# Designing a minibinder against a restriction endonuclease

The target was a restriction endonuclease from Phyllobacteriaceae, possibly a single domain of it.

Target sequence: MCIQTLRRAAALKQNFCCWYCDFQMWERNCEEFARKHNISVGEAKRFQCTAEHLIARRDGGTDIASNIVAACLFCNRTRHRMPSALTHKRYRHRVSRAIRKKKWHPSSIHAALGGVCR

Starting binder sequence: MSGLSREEQKEALYQEALKQGYSEEEAREAAEKYIKVFLERATFDGSFAEYLAIFALVVREEAKQ

Folding the sequences together gives this model.
């Protein structure tokens, strides 16, 4: 099963909300997402649905259903810029705290998209 | 798949969940939930046939525990 099929299955289970920040994601049409949520295209690029390895490939993670979640581009990139010390569980907890304080994304994004998912 | 009514799409989800190993109750709950996701969220980029194929994979994986 290819990585994109695994990503789509994960996104479906997650109601198309990011595993980490819980904001809605888009698959193909960034401009439509931007219009729907009244944000800029640049802001909307953060929410491209991506395949996230819970255990990174560099740490031995493989392309299996138990290791793949759907995460927005911003959360995925931000985790993998960090030193490898943060597990997916610790990272999810860090993101969750920052979301509650409305400090994870720019304030305009929190105002426009906050509270839409679950 | 093209031209299916909402009820026909929900029935297809129900039958697929049964095929993959869900109980009758589980299949009904899944069909109700996922027909709403397909129709009301409008975030899935694809046909109902593609949606059903992905749904089948999800249900099969969950039925295996």
């Amino acid at each position: 099963m290819c990585i994109q099929t695994l990503r789509r299955a994960a996104a479906l289970k997650q109601n198309f909300c990011c595993w980490y920040c819980d904001f809605q994601m888009w698959e193909r049409n960034c401009e439509e997402f931007a219009r729907k949520h009244n944000i800029s295209v640049g802001e909307a690029k953060r929410f491209q649905c991506t395949a996230e390895h819970l255990i990174a490939r560099r740490d031995g993670g493989t392309d299996i259903a138990s290791n793949i979640v759907a995460a927005c581009l911003f959360c995925n990139r931000t985790r993998h810029r960090m030193p490898s010390a943060l597990t997916h569980k610790r990272y999810r907890h860090r993101v969750s705290r920052a979301i509650r304080k409305k400090k994870w994304h720019p304030s305009s994004i929190h105002a426009a998209l906050g509270g839409v998912c679950r | 798949m093209s031209g299916l009514s909402r009820e026909e799409q929900k029935e297809a989800l129900y039958q697929e969940a049964l095929k993959q190993g869900y109980s009758e109750e589980e299949a009904r709950e899944a069909a109700e939930k996922y027909i709403k996701v397909f129709l009301e969220r409008a975030t899935f980029d694809g046909s109902f046939a593609e949606y059903l194929a992905i749904f089948a994979l999800v249900v099969r994986e969950e039925a295996k525990q």

All structures and binding outcomes here are computational predictions, and none was measured.

Step 1. The binder was mutated from F to Y at position 44 and from V to E at position 58, and scored below the starting design. Its loop residue F44 had rested on the target's R8 and F16, and V58, in helix 3, on A9, L12 and K13. The variant had no reliable placement. A carboxylate against the nonpolar A9 and L12 was a plausible cause, though neither mutation was isolated.

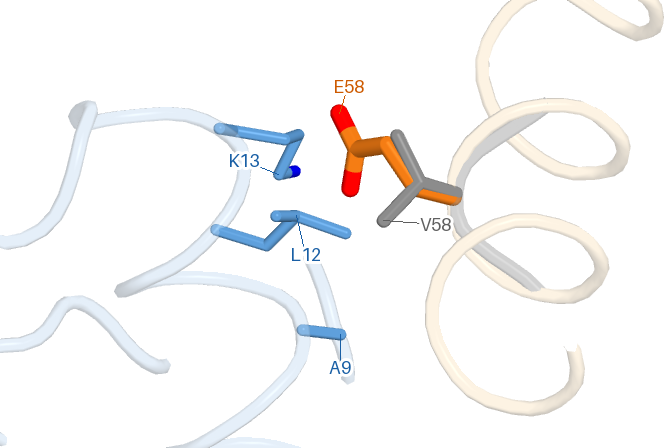
V to E at position 58, overlaid on the earlier pose near A9, L12 and K13, with the old side chain gray, the new one orange and target residues blue. Dashes in these pictures mark polar contacts in a single prediction; the discussion ignores those that don't recur across predictions.

Step 2. I to V at position 54 and L to I at position 57, both in helix 3, scored level with the working design, still the starting sequence. The shorter V54 kept the target's R8 and L12 but lost A9, while I57 settled against M1, which L57 had only grazed. These small hydrophobic changes may have offset each other, and neither was kept.

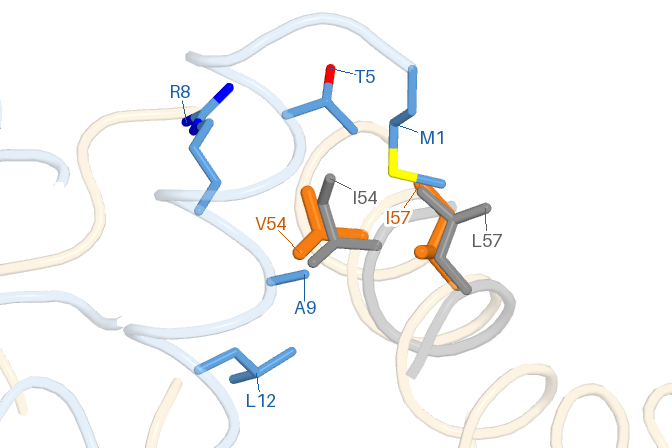
I to V at position 54 and L to I at position 57, with target residues M1, T5, R8, A9 and L12.

Step 3. With Y to W at position 34 and R to L at position 41, the binder scored below the working design. Y34, in helix 2, had leaned on the target's L12, while the loop residue R41 had merely brushed N15, Q24, K36 and their neighbours. The new complex was too uncertain to interpret. Tryptophan may have crowded L12, but leucine could also have been responsible.

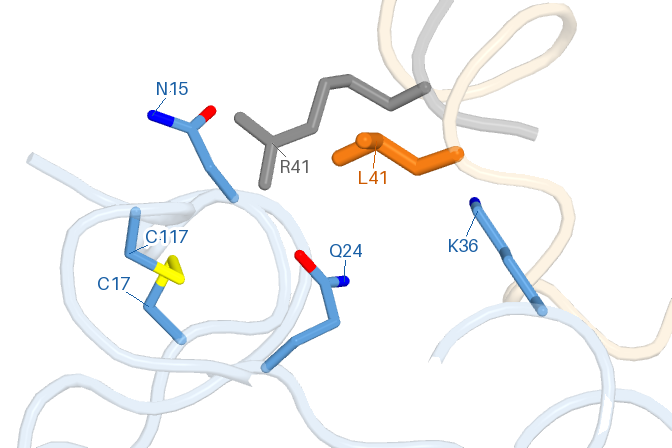
R to L at position 41, with target residues N15, C17, Q24, K36 and C117.

Step 4. A lone mutation, D to K at position 45, scored below the working design. This loop aspartate had lain against the target's R28 and hydrogen-bonded to E27 through its own backbone. With lysine, no dependable pose emerged, perhaps because a long, positive side chain sat poorly beside R28.

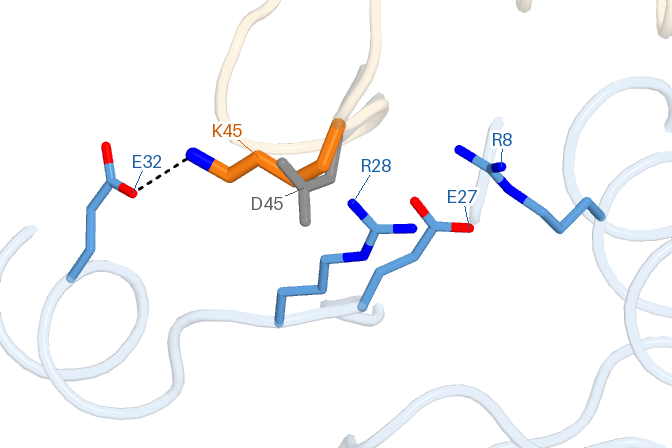
D to K at position 45, with target residues R8, E27, R28 and E32.

Step 5. E to Y at position 62 left the score about unchanged. In helix 3, E62 had hardly reached the target's K13, whereas the tyrosine lay against it. Aromatic rings can rest on lysine's hydrocarbon stem, but this added contact brought no predicted benefit and was not retained.

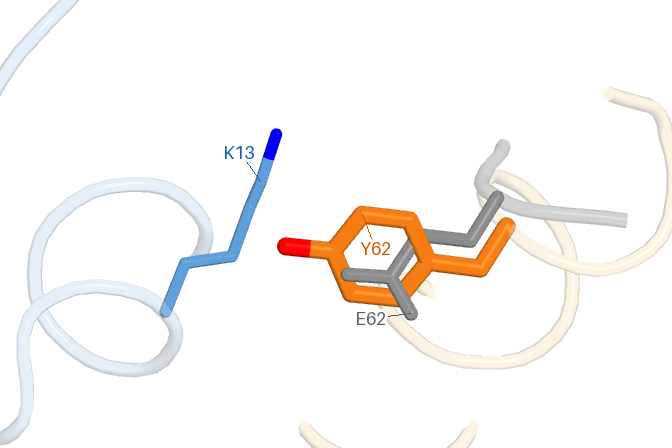
E to Y at position 62, beside target residue K13.

Step 6. The pairing of F to W at position 44 with L to Y at position 57 scored on a par with the working design. W44 covered the target's R8 and F16 as phenylalanine had, and Y57 reached M1 and A9. The binder's D45 gained a hydrogen bond to the backbone of R28 but came near the like-charged E27. Larger rings were evidently tolerated without advantage, and the working design stood.

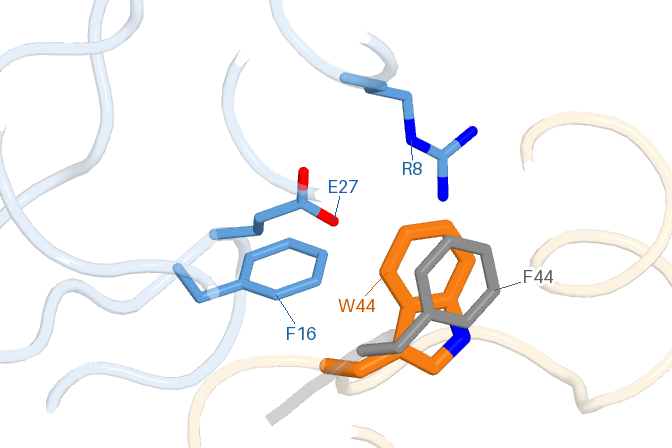
F to W at position 44, with target residues R8, F16 and E27.

Step 7. Next came E to P at position 50 and F to R at position 55, which scored below the working design. These helix 3 residues had contributed little directly: E50 had no steady partner, and F55 only skimmed the target's L12. The variant could not be placed with confidence. Proline may have disturbed the helix, or arginine may have suited the nonpolar surroundings poorly.

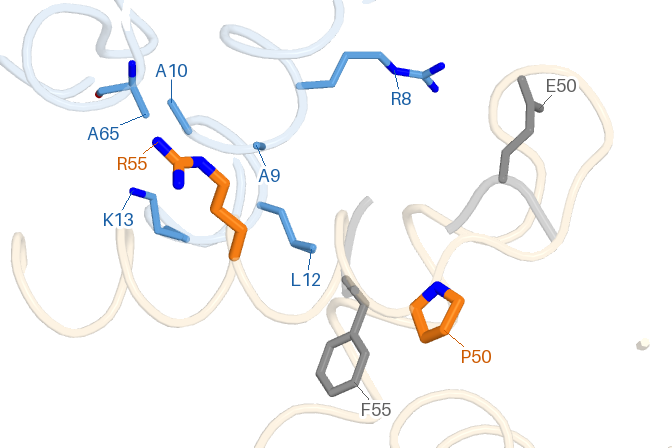
E to P at position 50 and F to R at position 55, overlaid on the earlier pose near target residues R8, A9, L12 and K13.

Step 8. R to F at position 41 scored above the working design and replaced it. Arginine had made only glancing contacts, whereas F41 hydrogen-bonded through its backbone to the target's K36. The binder's Y51 also gained F16, and D45 bonded to the backbone of R28 while approaching E27. Since the bond to K36 did not involve the ring, phenylalanine probably helped by reseating the loop or by removing a positive charge near that lysine.

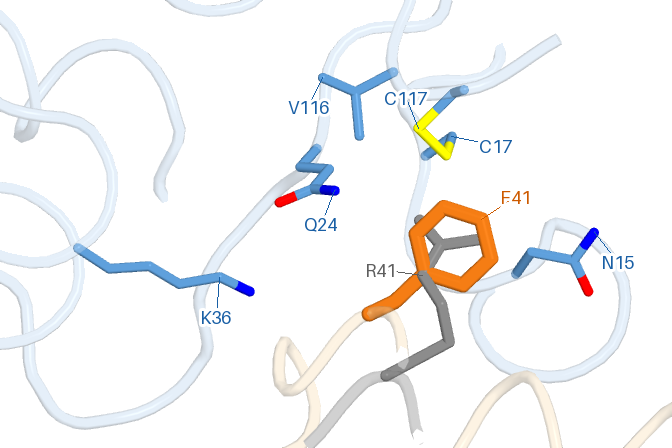
R to F at position 41, with target residues N15, C17, Q24 and K36.

Step 9. When F to R at position 44 was combined with E to Q at position 50, the design scored far below the working design. By now the binder's E50 formed a salt bridge with the target's R28, while F44 lay on F16. No trustworthy pose remained. The mutations removed both an aromatic ring and the charge needed for the bridge, and either loss could have mattered.

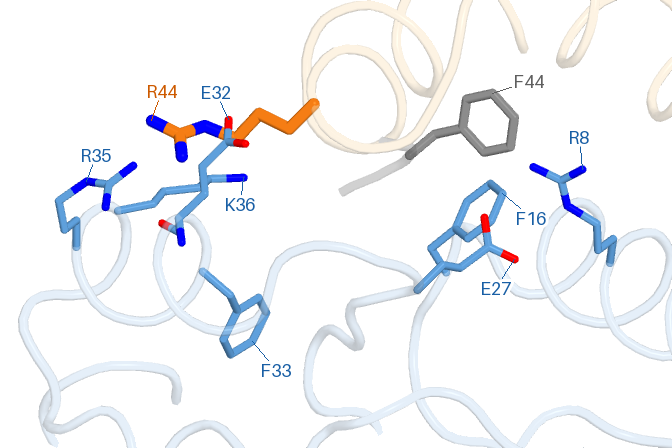
F to R at position 44, overlaid on the earlier pose near target residues R8, F16, E27 and K36.

Step 10. F to Y at position 44, this time with F to W at position 55, scored far below the working design. F44 had met the target's F16, and F55 had come to rest on L12. The variant's placement was uncertain. The bulkier tryptophan may not have fitted beside L12, although its effect could not be separated from the tyrosine's.

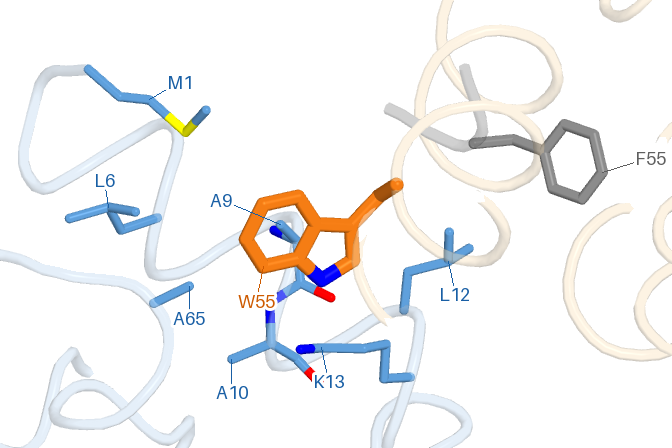
F to W at position 55, overlaid on the earlier pose near target residues A9, L12 and K13.

Step 11. On its own, Y to D at position 51 scored below the working design. From helix 3, the tyrosine had spanned the target's L12 and F16, and without it no credible complex was predicted. A short, charged aspartate presumably could not cover that hydrophobic surface.

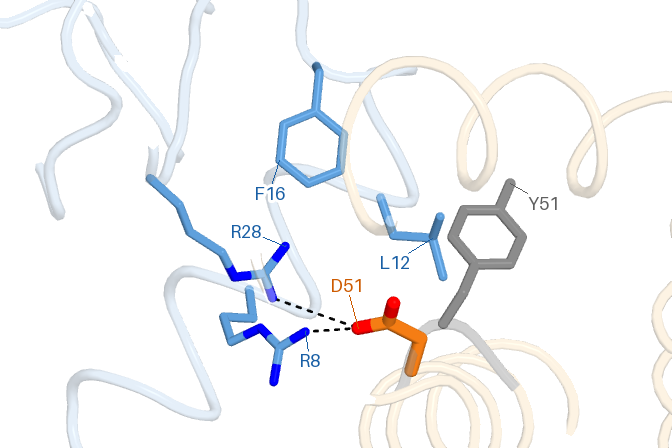
Y to D at position 51, with target residues R8, L12, F16 and R28.

Step 12. The mutation D to Y at position 45 scored far below the working design. Despite lying near the negative charge of the target's E27, aspartate had hydrogen-bonded to the backbone of R28 and N29. Tyrosine gave no convincing pose. Its large, rigid ring probably could not make the same close approach to this loop.

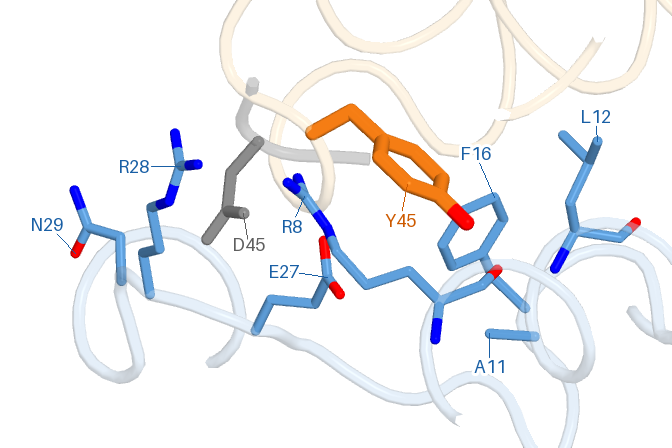
D to Y at position 45, overlaid on the earlier pose near target residues E27, R28 and N29.

Step 13. I to V at position 35 together with D to Q at position 45 scored above the working design, and both were carried forward. Position 35, in helix 2, had no steady target contact before or after. Q45 kept a hydrogen bond to the backbone of the target's R28 without placing a negative charge beside E27. Elsewhere, the binder's V37 met F16, and F41 met Q24. A neutral, flexible amide plausibly suited this loop better than aspartate, lysine or tyrosine, but it was not tested alone.

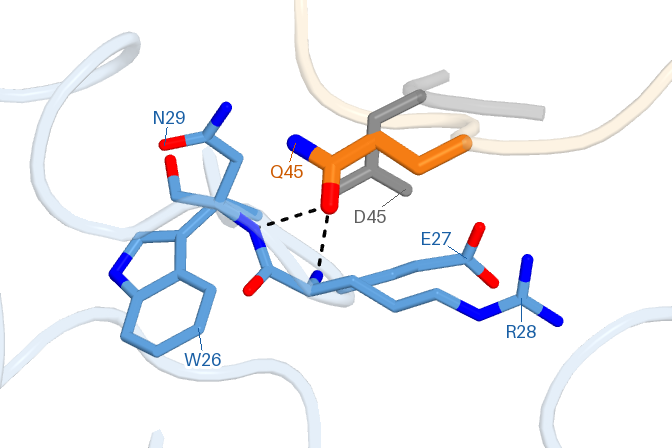
D to Q at position 45, with target residues W26, E27, R28 and N29.

Step 14. Two helix 2 mutations, V to N at position 37 and F to Y at position 38, scored above the working design and became part of it. Valine had touched the target's F16, whereas asparagine lay against the polar N15. Position 38 made no lasting contact in either form. The binder's A42 gained a backbone hydrogen bond to K36, while Y51 lost F16. These mixed changes did not clearly explain the gain.

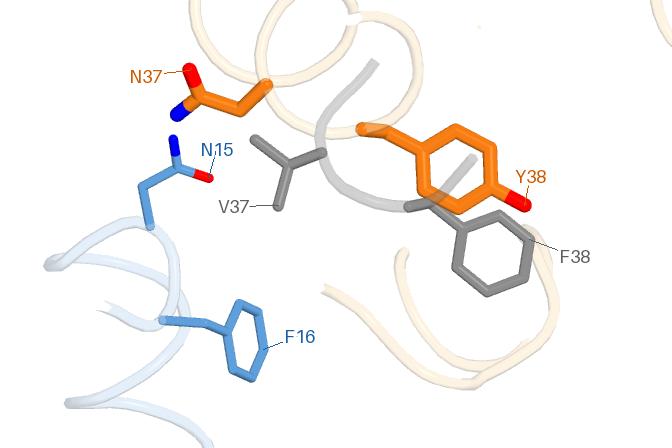
V to N at position 37 and F to Y at position 38, with target residues N15 and F16.

Step 15. A variant carrying F to I at position 44 and Y to E at position 51 scored far below the working design. F44 had covered the target's F16, and Y51 its L12. With both rings gone, the binder had no well-defined placement. Glutamate probably suited the nonpolar patch as poorly as aspartate had in step 11, though isoleucine may have added to the loss.

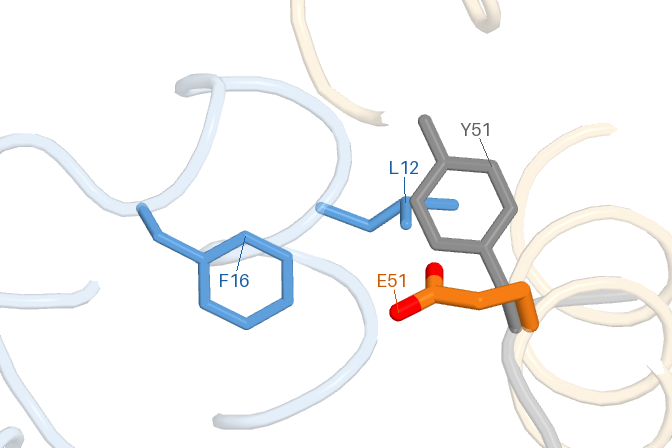
Y to E at position 51, overlaid on the earlier pose near target residues L12 and F16.

Step 16. A to T at position 42 with F to Y at position 44 scored above the working design, and both were adopted. T42 preserved the backbone hydrogen bond to the target's K36, and Y44 stayed on F16, which the binder's F41 and Y51 now also touched. Closer aromatic packing around F16 may explain the gain, though neither mutation could be credited alone. Tyrosine at 44 had also appeared in steps 1 and 10, so those losses likely reflected the accompanying mutations or the earlier backgrounds.

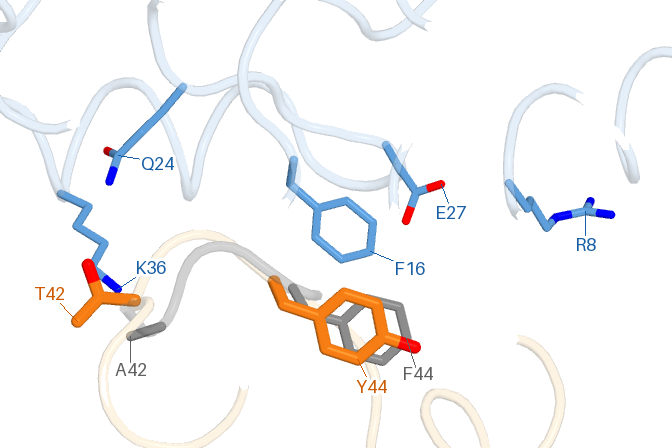
A to T at position 42 and F to Y at position 44, with target residues R8, F16, Q24, E27 and K36.

The design from step 16 was the best overall. It scored far above the start, and its interface was predicted with confidence.

Final binder sequence: MSGLSREEQKEALYQEALKQGYSEEEAREAAEKYVKNYLEFTTYQGSFAEYLAIFALVVREEAKQ

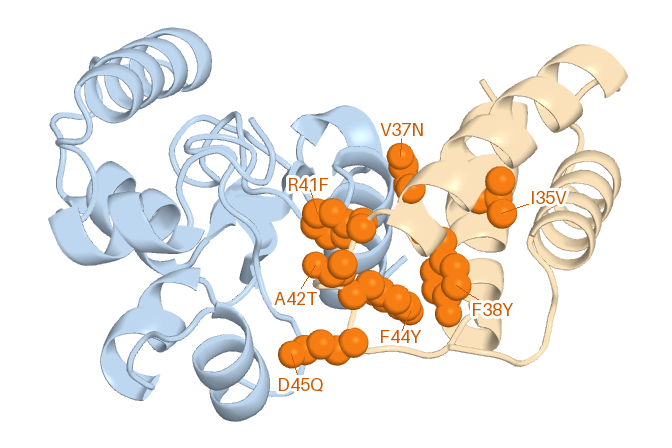
The whole final complex, with the target pale blue, the binder pale orange and side chains that differ from the start as orange spheres.

The predictions favored hydrophobic coverage of the target's L12 and F16. The binder's Y34, Y51, I54, F55 and V58 gathered around L12, and the aromatic rings at 41, 44 and 51 around F16. Designs with an acidic residue at 51 or 58, arginine or tryptophan at 55, tryptophan at 34, or a nonaromatic residue at 44 scored lower, although of these only aspartate at 51 was tested alone. Larger rings at 57 and 62 brought no evident gain.

Around that patch, the predictions favored well-matched polar groups. The binder's N37 lay against the target's N15, T42 bonded through its backbone to K36, and T43 rested on Q24, F33 and H37. Position 45 did best with neutral glutamine, bonded to the backbone of E27, R28 and N29, while lysine and tyrosine were disfavored there. At position 50, the predictions favored keeping glutamate for its salt bridge with R28, since the paired changes that put proline or glutamine there both scored lower.